The starting design was a 66-residue minibinder that laid two helices against a DUF3263 domain-containing protein from Actinomycetes. Nothing here was tested at the bench: the structures, and all the consequences for binding, were computed.

Target sequence: MEHIPAPRDGDEPAPPAAAEPALSEREQQILAFEQKWWKHAGAKEQAIRDTFELSSTRYYQLLNALLDNPAALAHDPVLVGRLRRLRSTRARTRRR

Starting binder sequence: PTIREQAIEEVTELFKQMVEVIVEILRDGTLKSLSELIYIVRGTLQDMYMIVLEAIEEEKEEEAQQ

A model of the two together, with the target as the first chain:
Amino acid sequence: MEHIPAPRDGDEPAPPAAAEPALSEREQQILAFEQKWWKHAGAKEQAIRDTFELSSTRYYQLLNALLDNPAALAHDPVLVGRLRRLRSTRARTRRR
Amino acid sequence: PTIREQAIEEVTELFKQMVEVIVEILRDGTLKSLSELIYIVRGTLQDMYMIVLEAIEEEKEEEAQQ
């Protein structure tokens, strides 16, 4: 059963719900970007600059905040759960 | 801990977490499809791979400074 039909034929204008915690397009792009596989250590950082026009520092600040956003967890619980666990593991091993 | 020791610990912990997630899904009977299992395993392997790549690069940089 299809239970999330995309609005394809009307582009129904959704009223802006100021308190709605929906993911922005940039935030969705960041999550999709985290699913990519990189062949070389510097390739991800170069692709971050090319795709988002962000420094690595700024990108990871945005990613870190996004992982704490309940809307991100709802969007892709397996991915966000995995990234949260990775963050926690690295925090324990890199305390200083 | 050395760069290598940190990488070993992180990889070991991620593998353990992957197994725990898979076991919990099996116990709860919540596995929806083989694709979900593949998604979990692929993501974990990706994280482990990146940890190893970063460790190799950090060791090269450390050696170059000496």
């Amino acid at each position: 059963m299809e239970h999330i039909p995309a609005p394809r034929d009307g582009d129904e204008p959704a009223p802006p719900a100021a308190a709605e915690p929906a993911l922005s397009e940039r935030e969705q792009q960041i999550l999709a970007f985290e699913q990519k596989w990189w062949k070389h250590a510097g390739a991800k950082e170069q692709a971050i600059r090319d795709t988002f026009e962000l420094s690595s520092t700024r990108y990871y600040q945005l990613l870190n905040a996004l992982l704490d956003n309940p809307a991100a967890l709802a969007h892709d619980p397996v991915l966000v759960g995995r990234l949260r666990r990775l963050r926690s593991t690295r925090a324990r091993t890199r305390r200083r | 801990p050395t760069i290598r020791e940190q990488a070993i610990e992180e990889v070991t912990e991620l593998f353990k977490q992957m197994v725990e997630v898979i076991v919990e899904i099996l116990r709860d009977g919540t596995l929806k499809s083989l694709s979900e299992l593949i998604y979990i395993v692929r993501g974990t392997l990706q994280d482990m791979y990146m940890i190893v790549l970063e460790a190799i690069e950090e060791e090269k940089e450390e050696e170059a400074q000496q």

The binder's first helix ran along the target's C-terminal end, from L86 to R94. Its second helix lay between the target's arginine-rich helix, which carries R82 and R90, and a loop containing W37, W38, K39 and H40. Each step below mutated the baseline, meaning the best design up to that point. Mutations always refer to the binder.

The first step, Y49E, was disfavored by the calculation. On the second helix, Y49 had rested against the target's W37 and hydrogen-bonded to the backbone of W38 and K39. Glutamate only grazed W37 and made neither bond. Farther away, the binder's Y39 lost its hold on the target's Q35, D76 and V78, while the binder's V21 gained contact with R85. A short, charged side chain probably could not replace a ring that both covered a tryptophan and reached the backbone beyond it. The starting design remained the baseline.

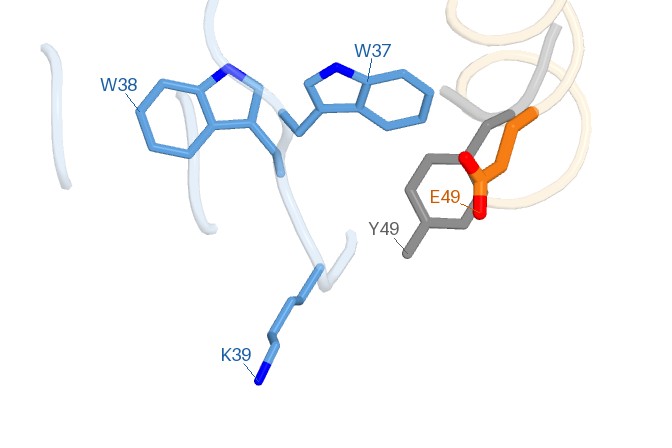
Y49E beside the target's W37, W38 and K39, with the old side chain in gray, the new one in orange and target residues in blue. Throughout, dashed lines are the polar contacts of just the one model drawn; a bond that most other predictions lack is treated as absent in the text.

Next came E9D + D47Q + Y49H, which the calculation disfavored. Shortening E9 on the first helix ended its contact with the target's T93. Q47 still lay against the target's R82 and L86, but lacked the charge for the salt bridge that D47 had made to R82. H49 stayed on W37 without tyrosine's bonds to the loop backbone. The second helix picked up contacts with the target's K36, K44 and L86, while the binder's E10 and E13 let go of T93 and T89, respectively. Each mutation gave something up, so none could be singled out, and all were dropped.

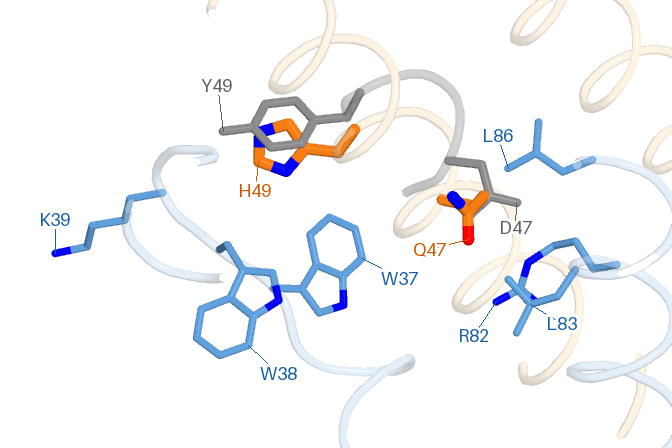
D47Q and Y49H with the target's W37, W38, K39, R82, L83 and L86.

D47Y was strongly disfavored. Aspartate in the middle of the second helix had paired with the target's R82 while sitting against L86. With tyrosine there, the calculation could not place the binder with confidence, so no new contacts could be read. Loss of the negative charge and crowding by a large ring were both plausible causes. D47 stayed.

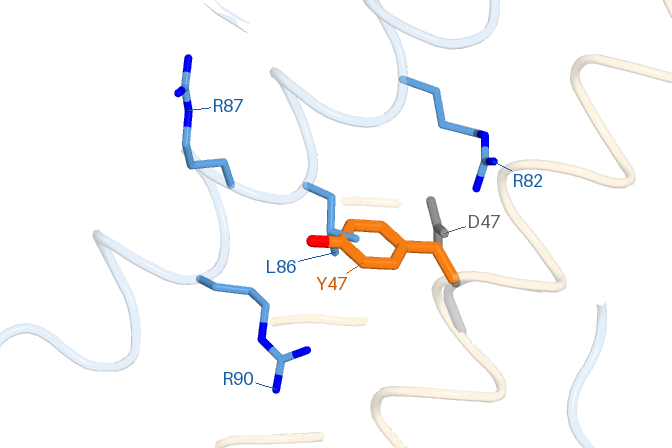
D47Y, laid onto the baseline's pose, with the target's R82, L86, R87 and R90.

The calculation also came down heavily against G43F. One helical turn from D47, G43 had accepted a hydrogen bond from the target's R82 through its backbone. The phenylalanine variant had no reliable bound arrangement. Glycine lets a neighbor come right up to the main chain, and a bulky ring probably took away the room that this approach needed. The baseline kept its glycine.

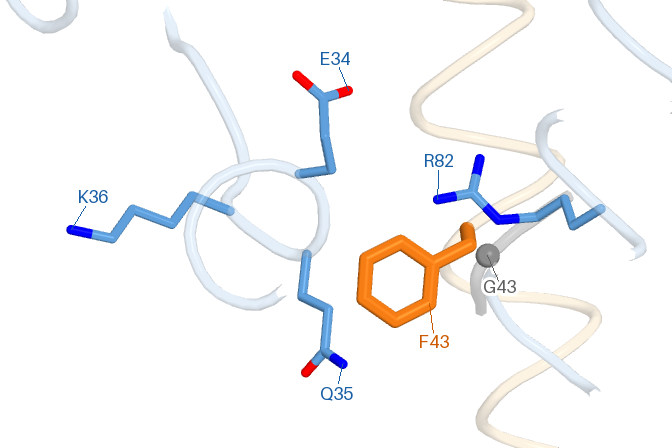
G43F with the target's E34, Q35, K36 and R82.

At the adjacent position, T44Y was favored by the calculation. Threonine had only brushed the target's R82, whereas tyrosine packed against it. An aromatic ring offers a broad face to an arginine's hydrocarbon chain and flat, charged tip, which likely explained the gain. The same kind of side chain had fared badly at positions 43 and 47, suggesting that R82 had space for a ring on this particular side. T44Y entered the baseline.

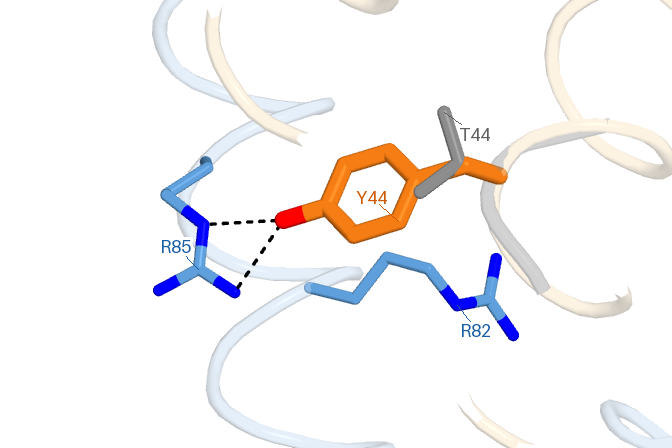
T44Y with the target's R82 and R85.

Q17E + Y49I was disfavored by a wide margin. On the first helix, E17 preserved what glutamine had done, lying against the target's R85 and hydrogen-bonding to T89. On the second, I49 still touched W37 but, with no hydroxyl, lost the bond to the backbone of the target's K39. The binder's Q6 gained contact with R94. The visible loss lay at position 49, in keeping with the earlier replacements there, although the new charge at position 17 could also have contributed. Neither mutation was kept.

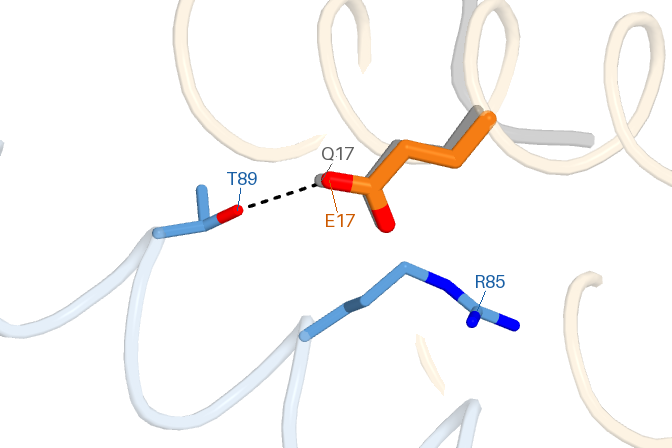
Q17E with the target's R85 and T89.

For E13Y, the calculation was again strongly unfavorable. E13, on the first helix, had packed against the target's T89 and formed a salt bridge with R92. Tyrosine kept the packing and forfeited the bridge, and across the interface the binder's Y49 lost its bond to the K39 backbone. An acid seemed better suited than a ring to this basic stretch, though the distant change hinted that the whole binder had also shifted. The baseline was unchanged.

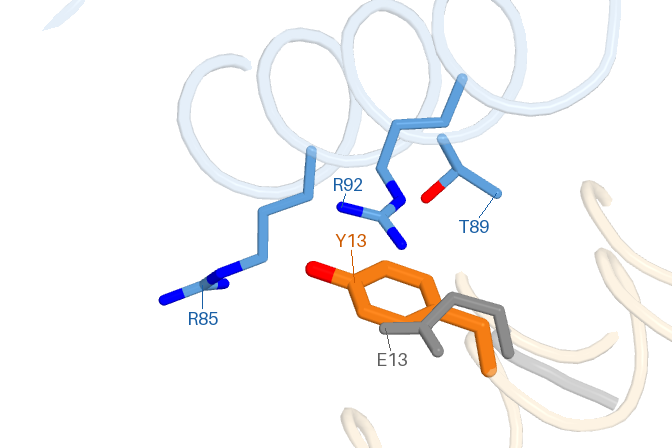
E13Y with the target's R85, T89 and R92.

The following step, E54Q, was disfavored. Late in the second helix, E54 had formed a salt bridge with the target's R90, and glutamine reduced this to a hydrogen bond. Meanwhile the target's R92 switched partners, from the binder's E13 to E9. Since glutamine is nearly the same size and shape as glutamate, the result suggested that the charge itself mattered beside R90. E54 was retained.

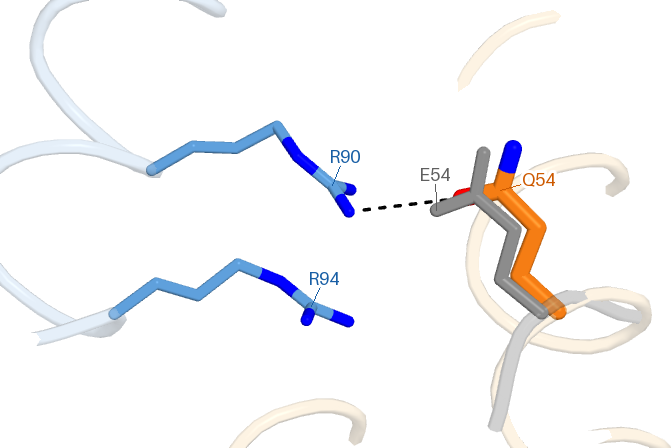
E54Q with the target's R90 and R94.

With L53P, the design was heavily disfavored by the calculation. L53 had leaned on the target's H40, and proline made no lasting contact. The binder's M50 took up packing on H40 and Y49 settled against K39, but these additions did not compensate. Proline lacks the backbone NH needed for a helical hydrogen bond, so distortion of the second helix was a likely cause beyond the lost contact. The mutation was discarded.

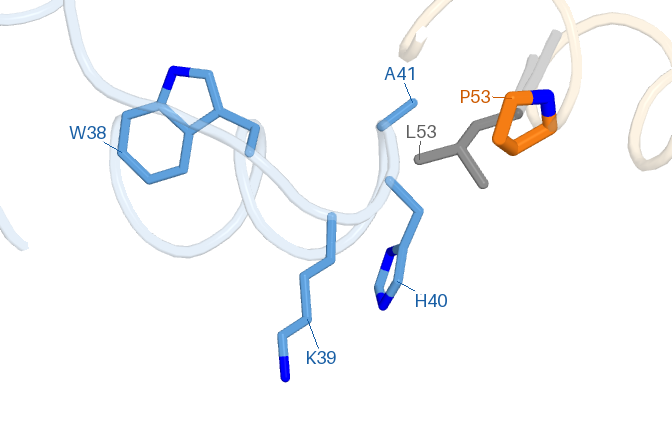
L53P with the target's W38, K39, H40 and A41.

The calculation favored I25K + E36L. Neither original residue, I25 on the first helix or E36 on the second, had been in steady contact with the target, and both replacements just reached its V78. The binder's Y39 gained packing against the target's D76, while Q46 lost its hydrogen bonds to the backbone of E34 and K36. Such small, mixed changes did not readily explain the gain. Removing an acid and adding a base in the general vicinity of D76 may have helped, as may the extra nonpolar surface of leucine near V78. The two mutations were never separated, and both joined the baseline.

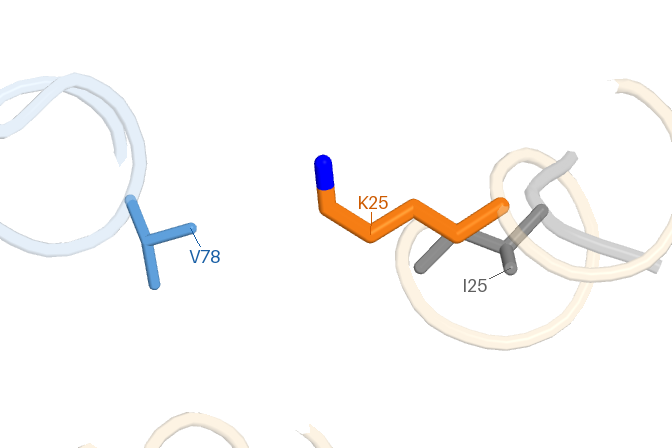
I25K with the target's V78.

L53M was neither favored nor disfavored. Methionine gave up leucine's packing on the target's H40 and only skimmed K39. That contact therefore appeared dispensable when the replacement was comfortable in a helix, supporting the idea that proline had mainly harmed the backbone. The baseline kept leucine.

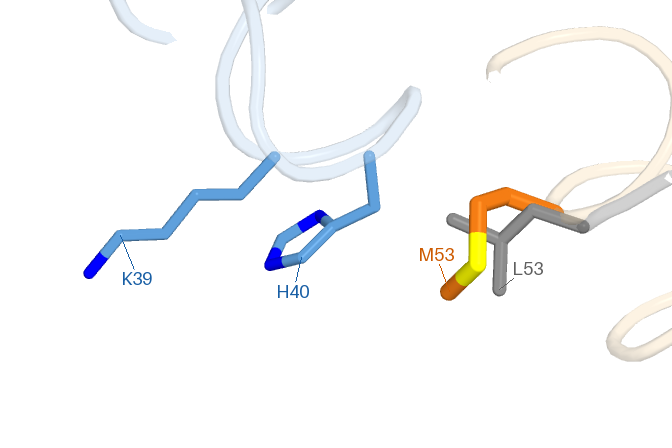
L53M with the target's K39 and H40.

Y39H + L45Q met with strong disfavor from the calculation. Early in the second helix, Y39 had hydrogen-bonded to the target's Q35 and D76 and packed against both, as well as V78. L45 had rested on the target's W37. Neither replacement held a steady contact. Histidine was perhaps too short to span the gap and glutamine too polar for the tryptophan's face, but their shares of the loss could not be told apart. Both were left behind.

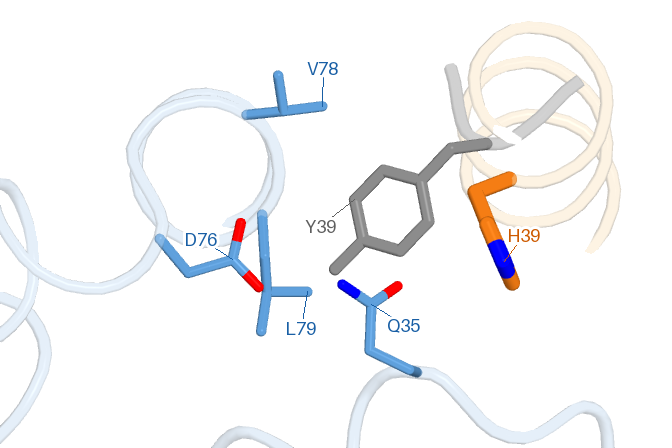
Y39H with the target's Q35, D76, V78 and L79.

The aromatic combination E10Y + L14F + L53F was disfavored. On the first helix, E10 had made a salt bridge to the target's R90 and a hydrogen bond to T93, while packing against these residues and T89. Y10 kept only the T89 contact. F14 added the target's R85 to leucine's contact with L86, and F53 stayed on H40. The binder's E9, E13 and Q17 also lost interactions with T93 or T89. The added bulk apparently did not repay the loosening of this polar network, though no single mutation could be blamed. None was carried forward.

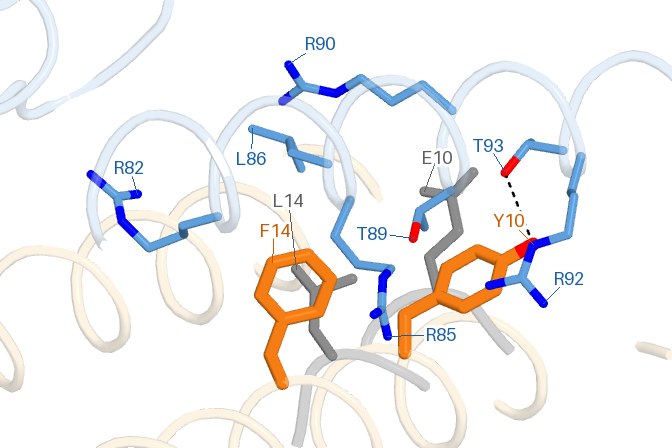
E10Y and L14F with the target's R82, R85, L86, T89, R90, R92 and T93.

Q6T left the calculated outcome essentially unchanged. Near the start of the first helix, Q6 had been only lightly touching the target's T93 and R94. Threonine packed against R94, and the binder's Q46 recovered its bonds to the backbone of E34 and K36. These extra contacts brought no clear predicted advantage, and the baseline stood.

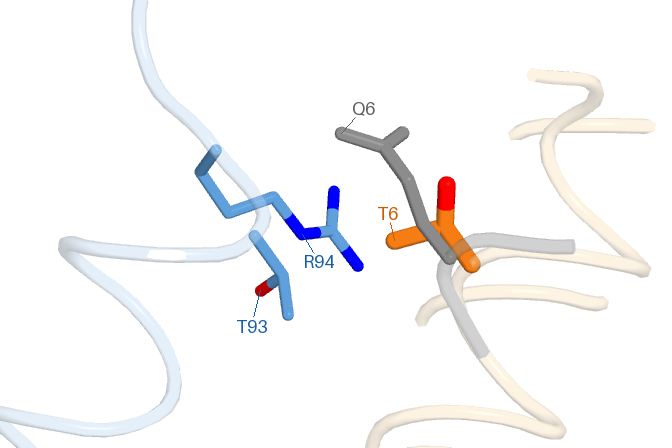
Q6T with the target's T93 and R94.

Q6T + Y39R + L53M was favored by the calculation. T6 and M53 behaved as they had alone, the first packing on the target's R94 and the second skimming K39. R39 gave up tyrosine's contacts with the target's Q35, kept the packing on V78, and turned the hydrogen bond with D76 into a salt bridge. Arginine's long chain can lie along a nonpolar residue while delivering a positive charge to an acid. Because the other two mutations had each been neutral on this baseline, Y39R was the likeliest source of the gain, although it was not tried alone and the three may have cooperated. All three were adopted.

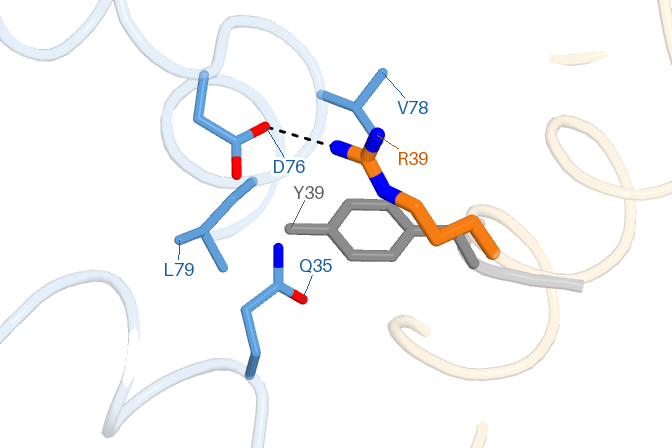
Y39R with the target's Q35, D76, V78 and L79.

The calculation strongly disfavored E10D + E13S + I51P. E10 had been bridging to the target's R90 and R94 and hydrogen-bonding to T93, E13 had lain against T89, and I51 had been in faint contact with L86 and R90. No trustworthy complex emerged for the variant. Shorter side chains on the first helix may have fallen short of their partners, and proline may have disrupted the second helix, but these causes could not be separated. The baseline did not move.

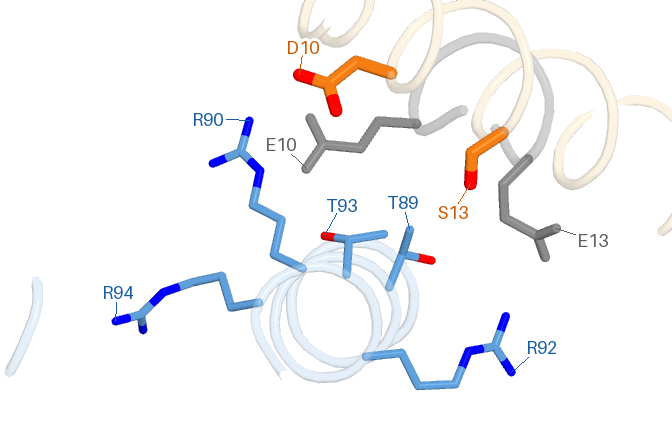
E10D and E13S with the target's T89, R90, R92, T93 and R94.

Q46N was disfavored. Like glutamine, asparagine in the middle of the second helix packed on the target's W37 and hydrogen-bonded to the backbone of W38, so the contacts did not account for the result. A side chain shorter by one carbon may have made them with poorer geometry, and asparagine is also less suited to a helix. Q46 remained.

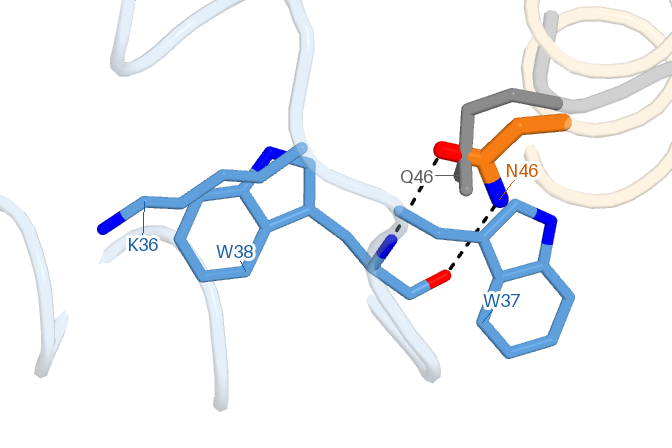
Q46N with the target's K36, W37 and W38.

The best design overall carried Q6T + I25K + E36L + Y39R + T44Y + L53M. The calculation favored it greatly over the starting design and predicted its interface with confidence.

Final binder sequence: PTIRETAIEEVTELFKQMVEVIVEKLRDGTLKSLSLLIRIVRGYLQDMYMIVMEAIEEEKEEEAQQ

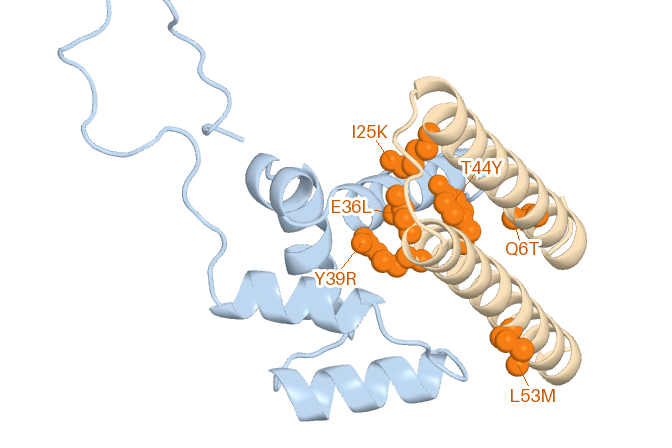
The final complex, with the target in pale blue, the binder in pale orange and the side chains that differ from the start as orange spheres.

Against this target, the predictions favored a binder that met the C-terminal arginines with acids: D47 for R82, E54 and E10 for R90, and a glutamate at position 9 or 13 within reach of R92. Around R82 they also favored glycine at binder position 43, allowing close approach, and tyrosine at 44. The target's D76 and V78 appeared best served by a long, basic side chain, R39. Along the target's W37 loop, the preferred arrangement combined nonpolar packing from the binder's L45 and M50 with Q46 and Y49, which could both cover the tryptophan and bond to the loop backbone. Positions 6 and 53 tolerated modest changes, and K25 and L36 were supported only as a pair. The predictions weighed against neutralizing the interface acids, placing large rings at positions 13, 43 or 47, shortening Q46, replacing Y49, and putting proline in the second helix.